Q: What is the target?

A: It is a TOBE domain-containing protein from Alteromonadales, possibly just one domain of it.

Target sequence: FMGNYNVLSAPQAAQLLGLEIQGKLAIRPESIYVRESGREYAPHISKPTPAIIKNHQLLGNVIRYQVQVKGCEIAVDLLNRSSERLLQPGSKLELLFNLNELQQVS

Q: What is the starting binder, and where does it sit?

A: It is a 63-residue minibinder with an N-terminal loop and two helices.

Starting sequence: GPLVRLEDLMTREEREEFERLDRIWERLVENAEQGEYDEAAIEAYNRFQQELTERVLERRRAQ

Computed backbone of the complex, before any changes:
Amino acid sequence: FMGNYNVLSAPQAAQLLGLEIQGKLAIRPESIYVRESGREYAPHISKPTPAIIKNHQLLGNVIRYQVQVKGCEIAVDLLNRSSERLLQPGSKLELLFNLNELQQVS
Amino acid sequence: GPLVRLEDLMTREEREEFERLDRIWERLVENAEQGEYDEAAIEAYNRFQQELTERVLERRRAQ
């Protein structure tokens, strides 16, 4: 059930998302987006937060990036587009979280 | 269970400190992008952020 999730402790949820929770918080790597310049996002999408690329895994049609953001290390999935190059360690991303896809777990 | 905004649990002084820490994180990321990755500064940021967060969460549990 939890094999494809970022799992945040209560302190991590507070640090990263500004939320106080009971237990833990889960969010899928595909429910975290990279900000595109000039694009507007729905109200349930978080404000952008800067992050640093640490490494990646190629998962066929997706690239899973491990990123460092506000004291957390999380996975973010992006489509593996043949026209785009891999983001290198140390590159900046601006992350947006789909707050409707947060799950509270114990 | 309900998702409570941490900012609603903070004093004004704590909100200001949280905002300062956010600006520090932004600068650390900008520096890293420019090739000046400072692991010690990031670690210090993590500790200050954790201390603020723990203080707010501990006070909530006491209520």

Its N-terminal loop runs along the target's G18 to E20 loop and reaches Q104. Its first helix lies across the target's P50, I52, Q68, K70 and K92, and its second faces P11, Q15 and E20. The structures and all effects on binding described here come from computation, not experiment.

Q: Round 1 changes R to Y at position 60, in the binder's second helix. What happens?

A: Computed binding goes down sharply. R60 forms a salt bridge with the target's E20, and with tyrosine the binder cannot be placed reliably. Losing the positive charge opposite that glutamate is a plausible cause. The starting design remains the running best.

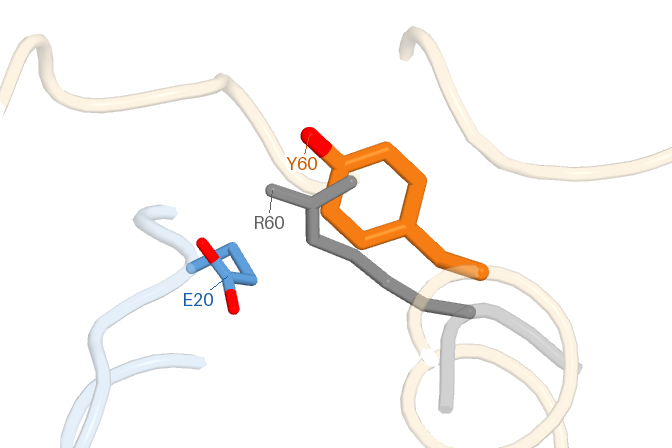
R to Y at position 60 near the target's E20, with the old side chain gray, the new one orange and target residues blue. Each close-up shows one of several predicted models, with close polar atoms joined by dashes; only those that persist from model to model count as bonds in the text.

Q: Round 2 changes V to S at position 4, in the N-terminal loop. How does it fare?

A: It comes out far behind in the prediction and is dropped. V4 makes a backbone-to-backbone hydrogen bond with the target's E20, while the serine variant has no dependable modelled position. Branched side chains favor extended backbones, so valine may help hold this loop in shape.

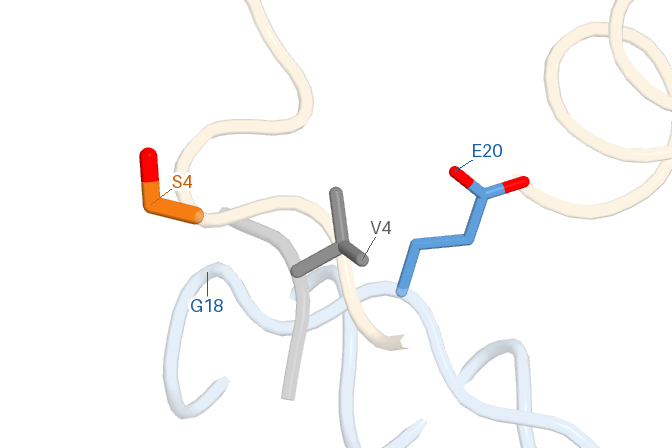
V to S at position 4, with the target's G18 and E20.

Q: Round 3 combines V to I at position 4, E to A at position 33 and Q to N at position 49. What is the result?

A: The combination is predicted to boost binding and becomes the running best. I4 keeps the backbone bond to the target's E20, and N49 rests against Q15 as the glutamine did. A33 only grazes the target's K92, which E33 leaned on, and the binder's E30 now forms a salt bridge with that lysine. The new pairing may help, but no single change can be credited.

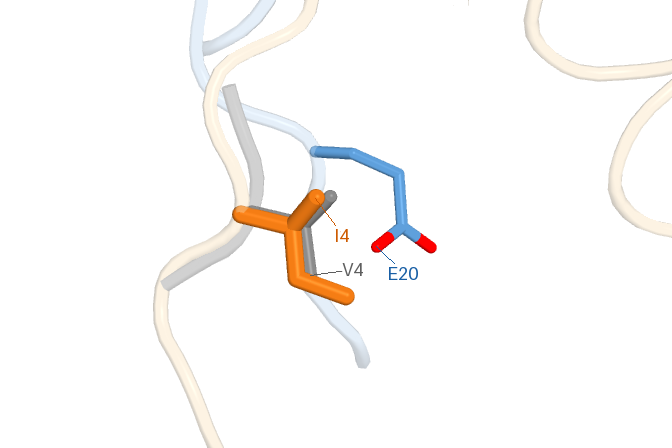
V to I at position 4, with the target's E20.

Q: What about round 4, A to S at position 33, in the first helix?

A: Computed binding is essentially unchanged, so alanine stays. Both residues merely brush the target's G90 and K92, and the added hydroxyl finds no partner there.

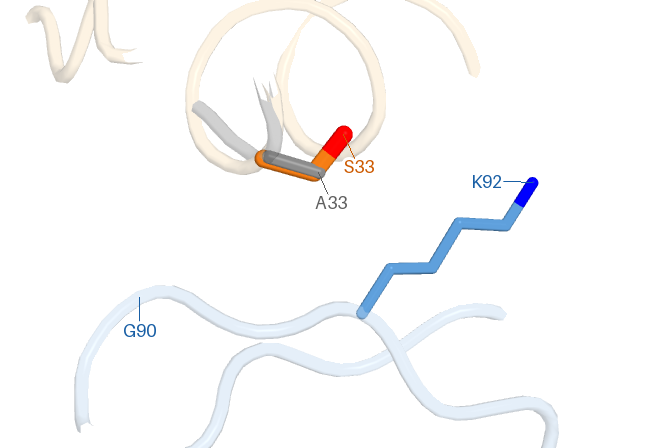
A to S at position 33, with the target's G90 and K92.

Q: Round 5 tries E to F at position 30, A to P at position 32 and I to V at position 42. What follows?

A: The set is disfavored by the calculation and discarded. F30 trades the salt bridge with the target's K92 for contact with P50, K92 and E94. P32 loses alanine's contact with the target's I52, and V42 loses an already faint touch on I52 and Q68. Proline can also distort a helix, so the cost could have several sources.

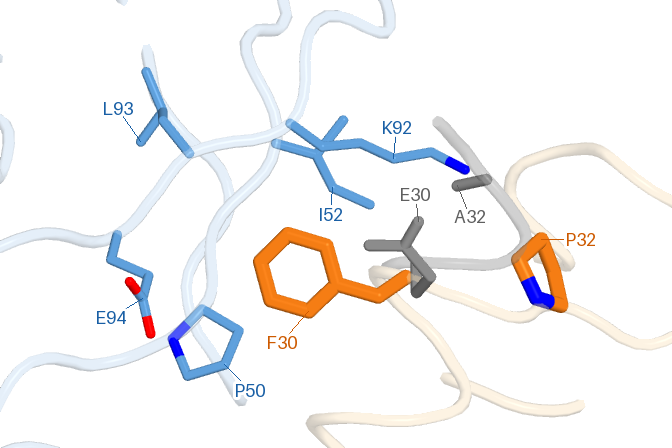
E to F at position 30 and A to P at position 32, with the target's P50, I52, K92 and E94.

Q: Round 6 changes Y to F at position 45, in the second helix. What does that do?

A: The prediction comes out about level, and tyrosine is retained. Either ring lies against the target's K70, suggesting that the hydroxyl adds little. Aromatic rings are a good match for the long hydrocarbon stem of a lysine.

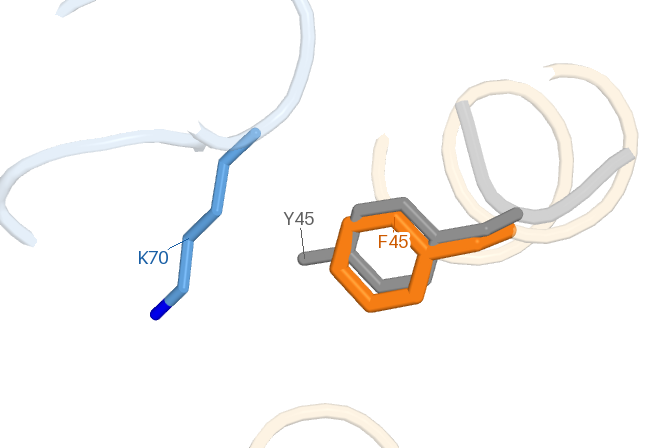
Y to F at position 45, with the target's K70.

Q: And round 7, D to Y at position 22, in the first helix?

A: This is predicted to diminish binding greatly, so D22 stays. The aspartate forms a salt bridge with the target's K70, whereas tyrosine settles against P50. That nonpolar contact apparently cannot replace the charge pair.

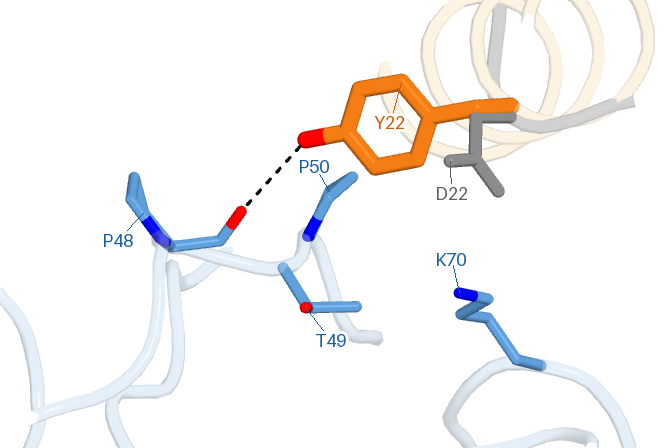
D to Y at position 22, with the target's P50 and K70.

Q: Round 8 changes I to S at position 4. How does it compare?

A: It falls far behind the running best in the prediction. The backbone bond to the target's E20 survives, so the local contacts do not explain the drop. Farther away, the binder's Y37 loses its hydrogen bond to the target's Q68. As in round 2, a less well-ordered loop is one possibility. I4 stays.

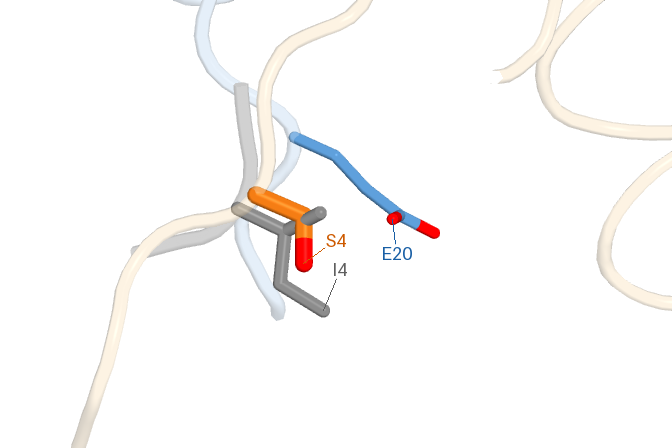
I to S at position 4, with the target's E20.

Q: Round 9 applies R to Y at position 60 to the running best. What is the outcome?

A: Computed binding drops steeply, and arginine is kept. Y60 makes no lasting contact with the target. The binder's neighboring R61 takes over the salt bridge to the target's E20, but that does not appear to compensate.

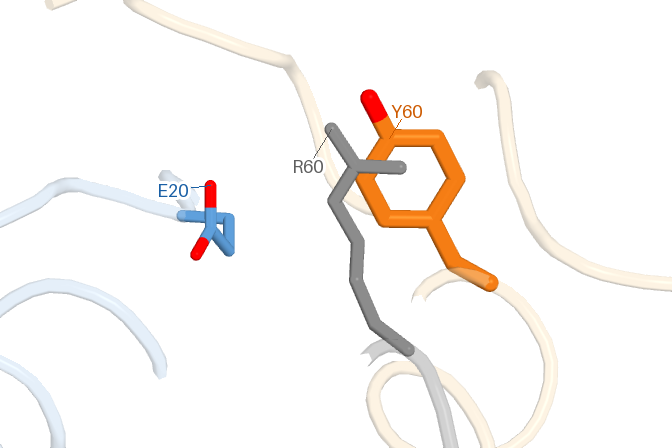
R to Y at position 60, with the target's E20.

Q: Round 10 brings together E to R at position 30, N to Y at position 46 and R to Y at position 60. What happens?

A: The calculation strongly disfavors them, and none is kept. R30 gives up the salt bridge to the target's K92, and Y60 touches E20 without pairing with its charge. Y46 lies against the target's K70 and G71 but loses asparagine's hydrogen bond to the G71 backbone. The change at position 60 is costly alone, so the others' share is unclear.

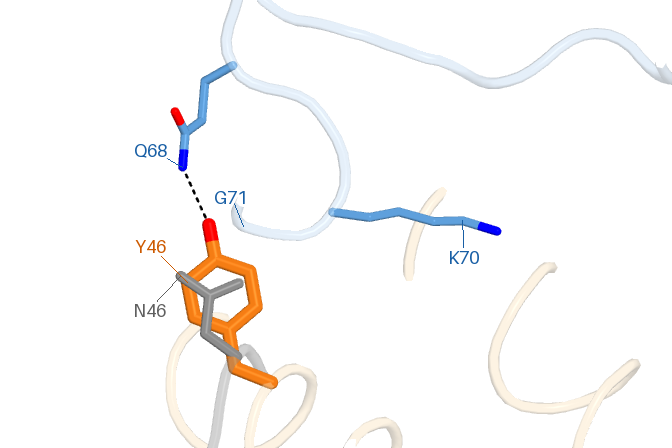
N to Y at position 46, with the target's Q68, K70 and G71.

Q: What does round 11, I to V at position 4, show?

A: Predicted binding holds about steady, and isoleucine stays. Both branched residues keep the backbone bond to the target's E20. This suggests that the gain in round 3 owes more to position 33, position 49 or both.

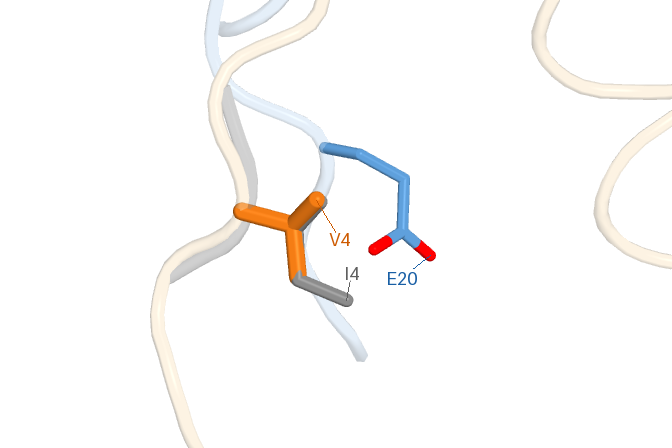
I to V at position 4, with the target's E20.

Q: Round 12 changes L to I at position 3, in the N-terminal loop. How does it do?

A: Computed binding goes up, making this the running best. L3 rests only on the target's Q104, while I3 also reaches the nonpolar L19 and I21. The binder's L6 gains contact with the target's L19 and E20, and its D22 gains a salt bridge to K47. Isoleucine branches closer to the backbone, which seems to fit this patch better.

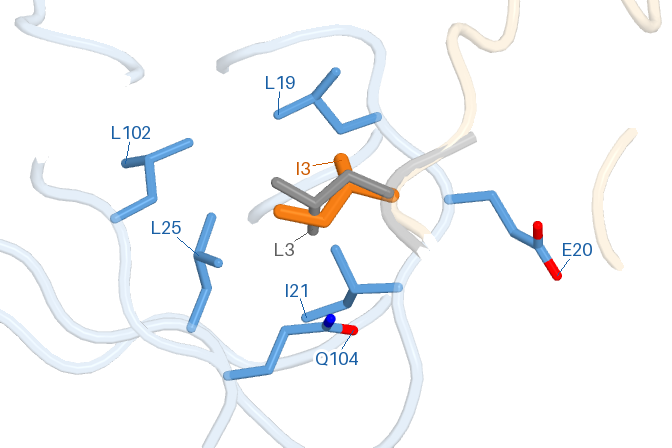
L to I at position 3, with the target's L19, I21 and Q104.

Q: Round 13 tries I to L at position 3, I to V at position 4 and Y to I at position 45. Where does it land?

A: It comes out far behind in the prediction and is set aside. L3 loses the target's I21, V4 keeps its backbone bond to E20, and I45 loses the ring's contact with K70. Undoing round 12 probably costs something, while valine makes little difference in round 11. Removing the ring may account for the rest, though that change is not isolated.

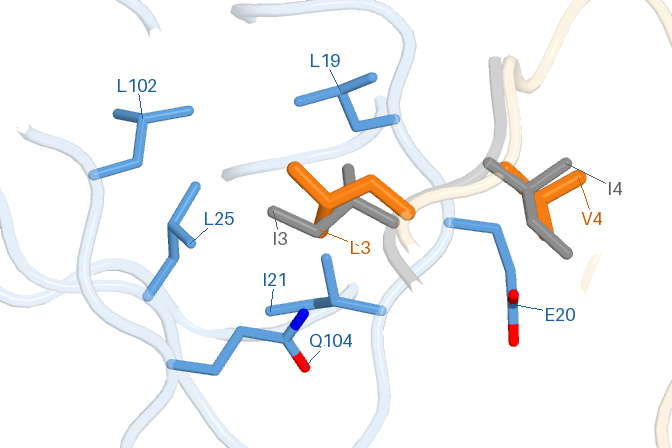
I to L at position 3 and I to V at position 4, with the target's L19, E20, I21 and Q104.

Q: Round 14 combines L to M at position 6, W to S at position 25 and N to T at position 46. What results?

A: Predicted binding falls heavily, and the running best stands. In that design, L6 nestles against the target's A14 and G18 to E20, and N46 bonds to the G71 backbone. W25 spans the target's P50 and Q68 to K70, with a hydrogen bond to the P50 backbone. The variant cannot be placed with confidence. Tiny serine is unlikely to fill tryptophan's space, but any of the changes could contribute.

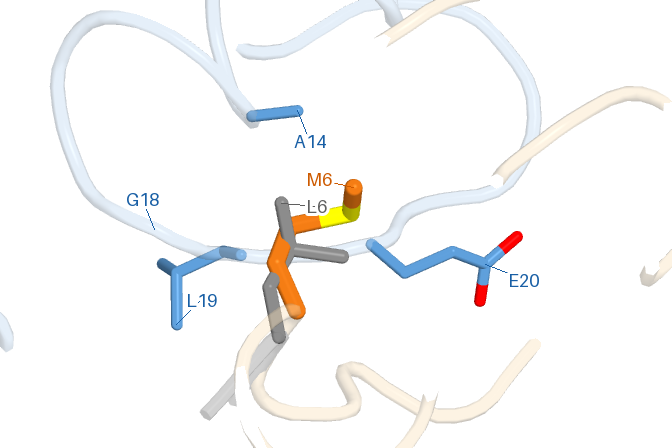
L to M at position 6, with the target's A14, G18, L19 and E20.

Q: What about round 15, with R to I at position 5, L to E at position 57 and R to M at position 60?

A: Together they are predicted to diminish binding markedly, and all are dropped. Position 5 only skims the target's G18 and L19 either way. E57 replaces a leucine lying against the target's E20 with a like charge, while M60 touches E20 but cannot form the salt bridge. Exchanging attraction for repulsion there is a likely explanation.

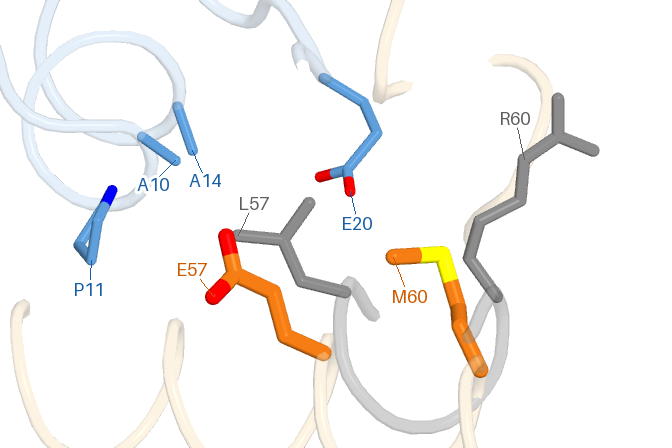
L to E at position 57 and R to M at position 60, with the target's A14 and E20.

Q: Round 16 changes L to T at position 6, A to S at position 32 and N to S at position 49. What is the effect?

A: Computed binding goes down, so these are not carried forward. T6 keeps leucine's contacts and adds a hydrogen bond to the target's G18 backbone, and S32 adds one to the G90 backbone. However, S49 loses asparagine's bond to the Q15 backbone, and the binder's W25 and E26 slip off the target's P50. New hydrogen bonds must replace bonds to water, so they may not offset these losses.

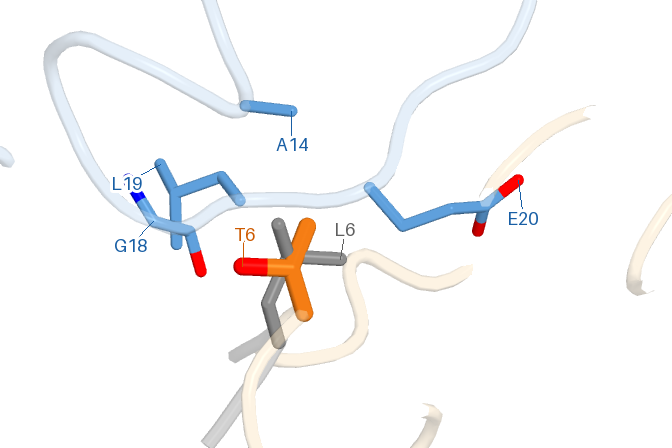
L to T at position 6, with the target's A14, G18, L19 and E20.

Q: Round 17 changes E to H at position 26, in the first helix. How does that turn out?

A: Histidine is favored by the calculation and joins the running best. Both residues lie against the target's P50, but a flat, mostly neutral ring may suit proline better than a carboxylate does. The binder's L9 and F18 also gain contact with the target's E20 and G18, respectively, while the salt bridge to K47 disappears. The contacts alone do not settle the cause.

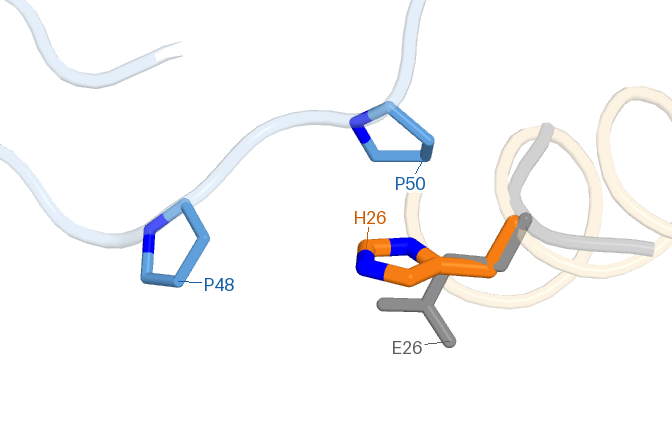
E to H at position 26, with the target's P48 and P50.

Q: And round 18, Q to A at position 50, in the binder's second helix?

A: Computed binding hardly moves, and glutamine stays. It rests against the target's Q15, which alanine scarcely reaches, so that contact seems to contribute little.

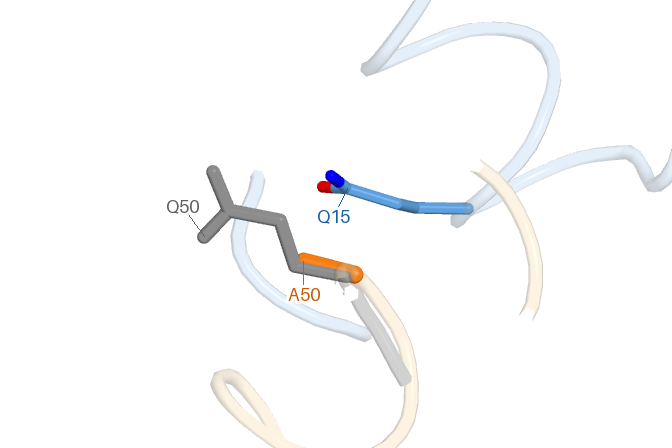
Q to A at position 50, with the target's Q15.

Q: Which design is best overall?

A: The design from round 17, which comes out far ahead of the start in the prediction and has a confidently modelled interface. It carries L to I at position 3, V to I at position 4, E to H at position 26, E to A at position 33 and Q to N at position 49.

Final sequence: GPIIRLEDLMTREEREEFERLDRIWHRLVENAAQGEYDEAAIEAYNRFNQELTERVLERRRAQ

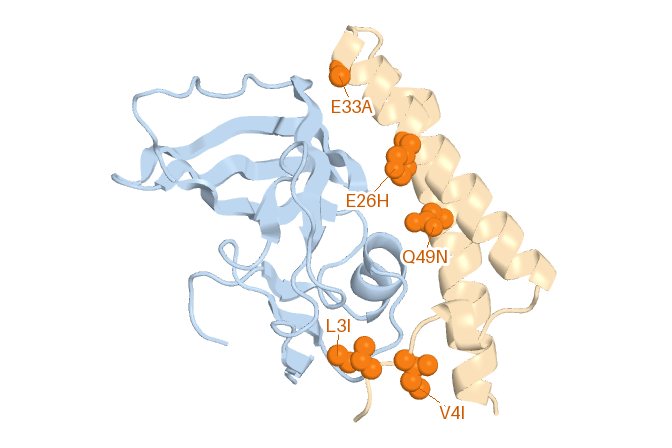
The final complex, with the target pale blue, the binder pale orange and side chains that differ from the start as orange spheres.

Q: What does this target want from a binder?

A: In the binder's N-terminal loop, the predictions favor isoleucine at position 3, against the target's L19, I21 and Q104, and isoleucine or valine at position 4, whose backbone pairs with E20. In the first helix, they favor aspartate at position 22 opposite the target's K70, and histidine over glutamate at position 26 against P50. Either tyrosine or phenylalanine suits position 45, beside K70. Arginine is preferred at position 60, although its salt bridge to E20 is not evident in the final model.

The binder's L6, W25, E30, N46 and N49 also carry the modelled interface, supplying nonpolar bulk, a charge partner for the target's K92 and hydrogen bonds to its backbone. These are changed only in combinations, so their individual importance is less certain. Binder positions 33 and 50 tolerate small residues.

The predictions argue against serine at position 4, tyrosine in place of the charges at positions 22 and 60, and probably an acidic side chain facing the target's E20.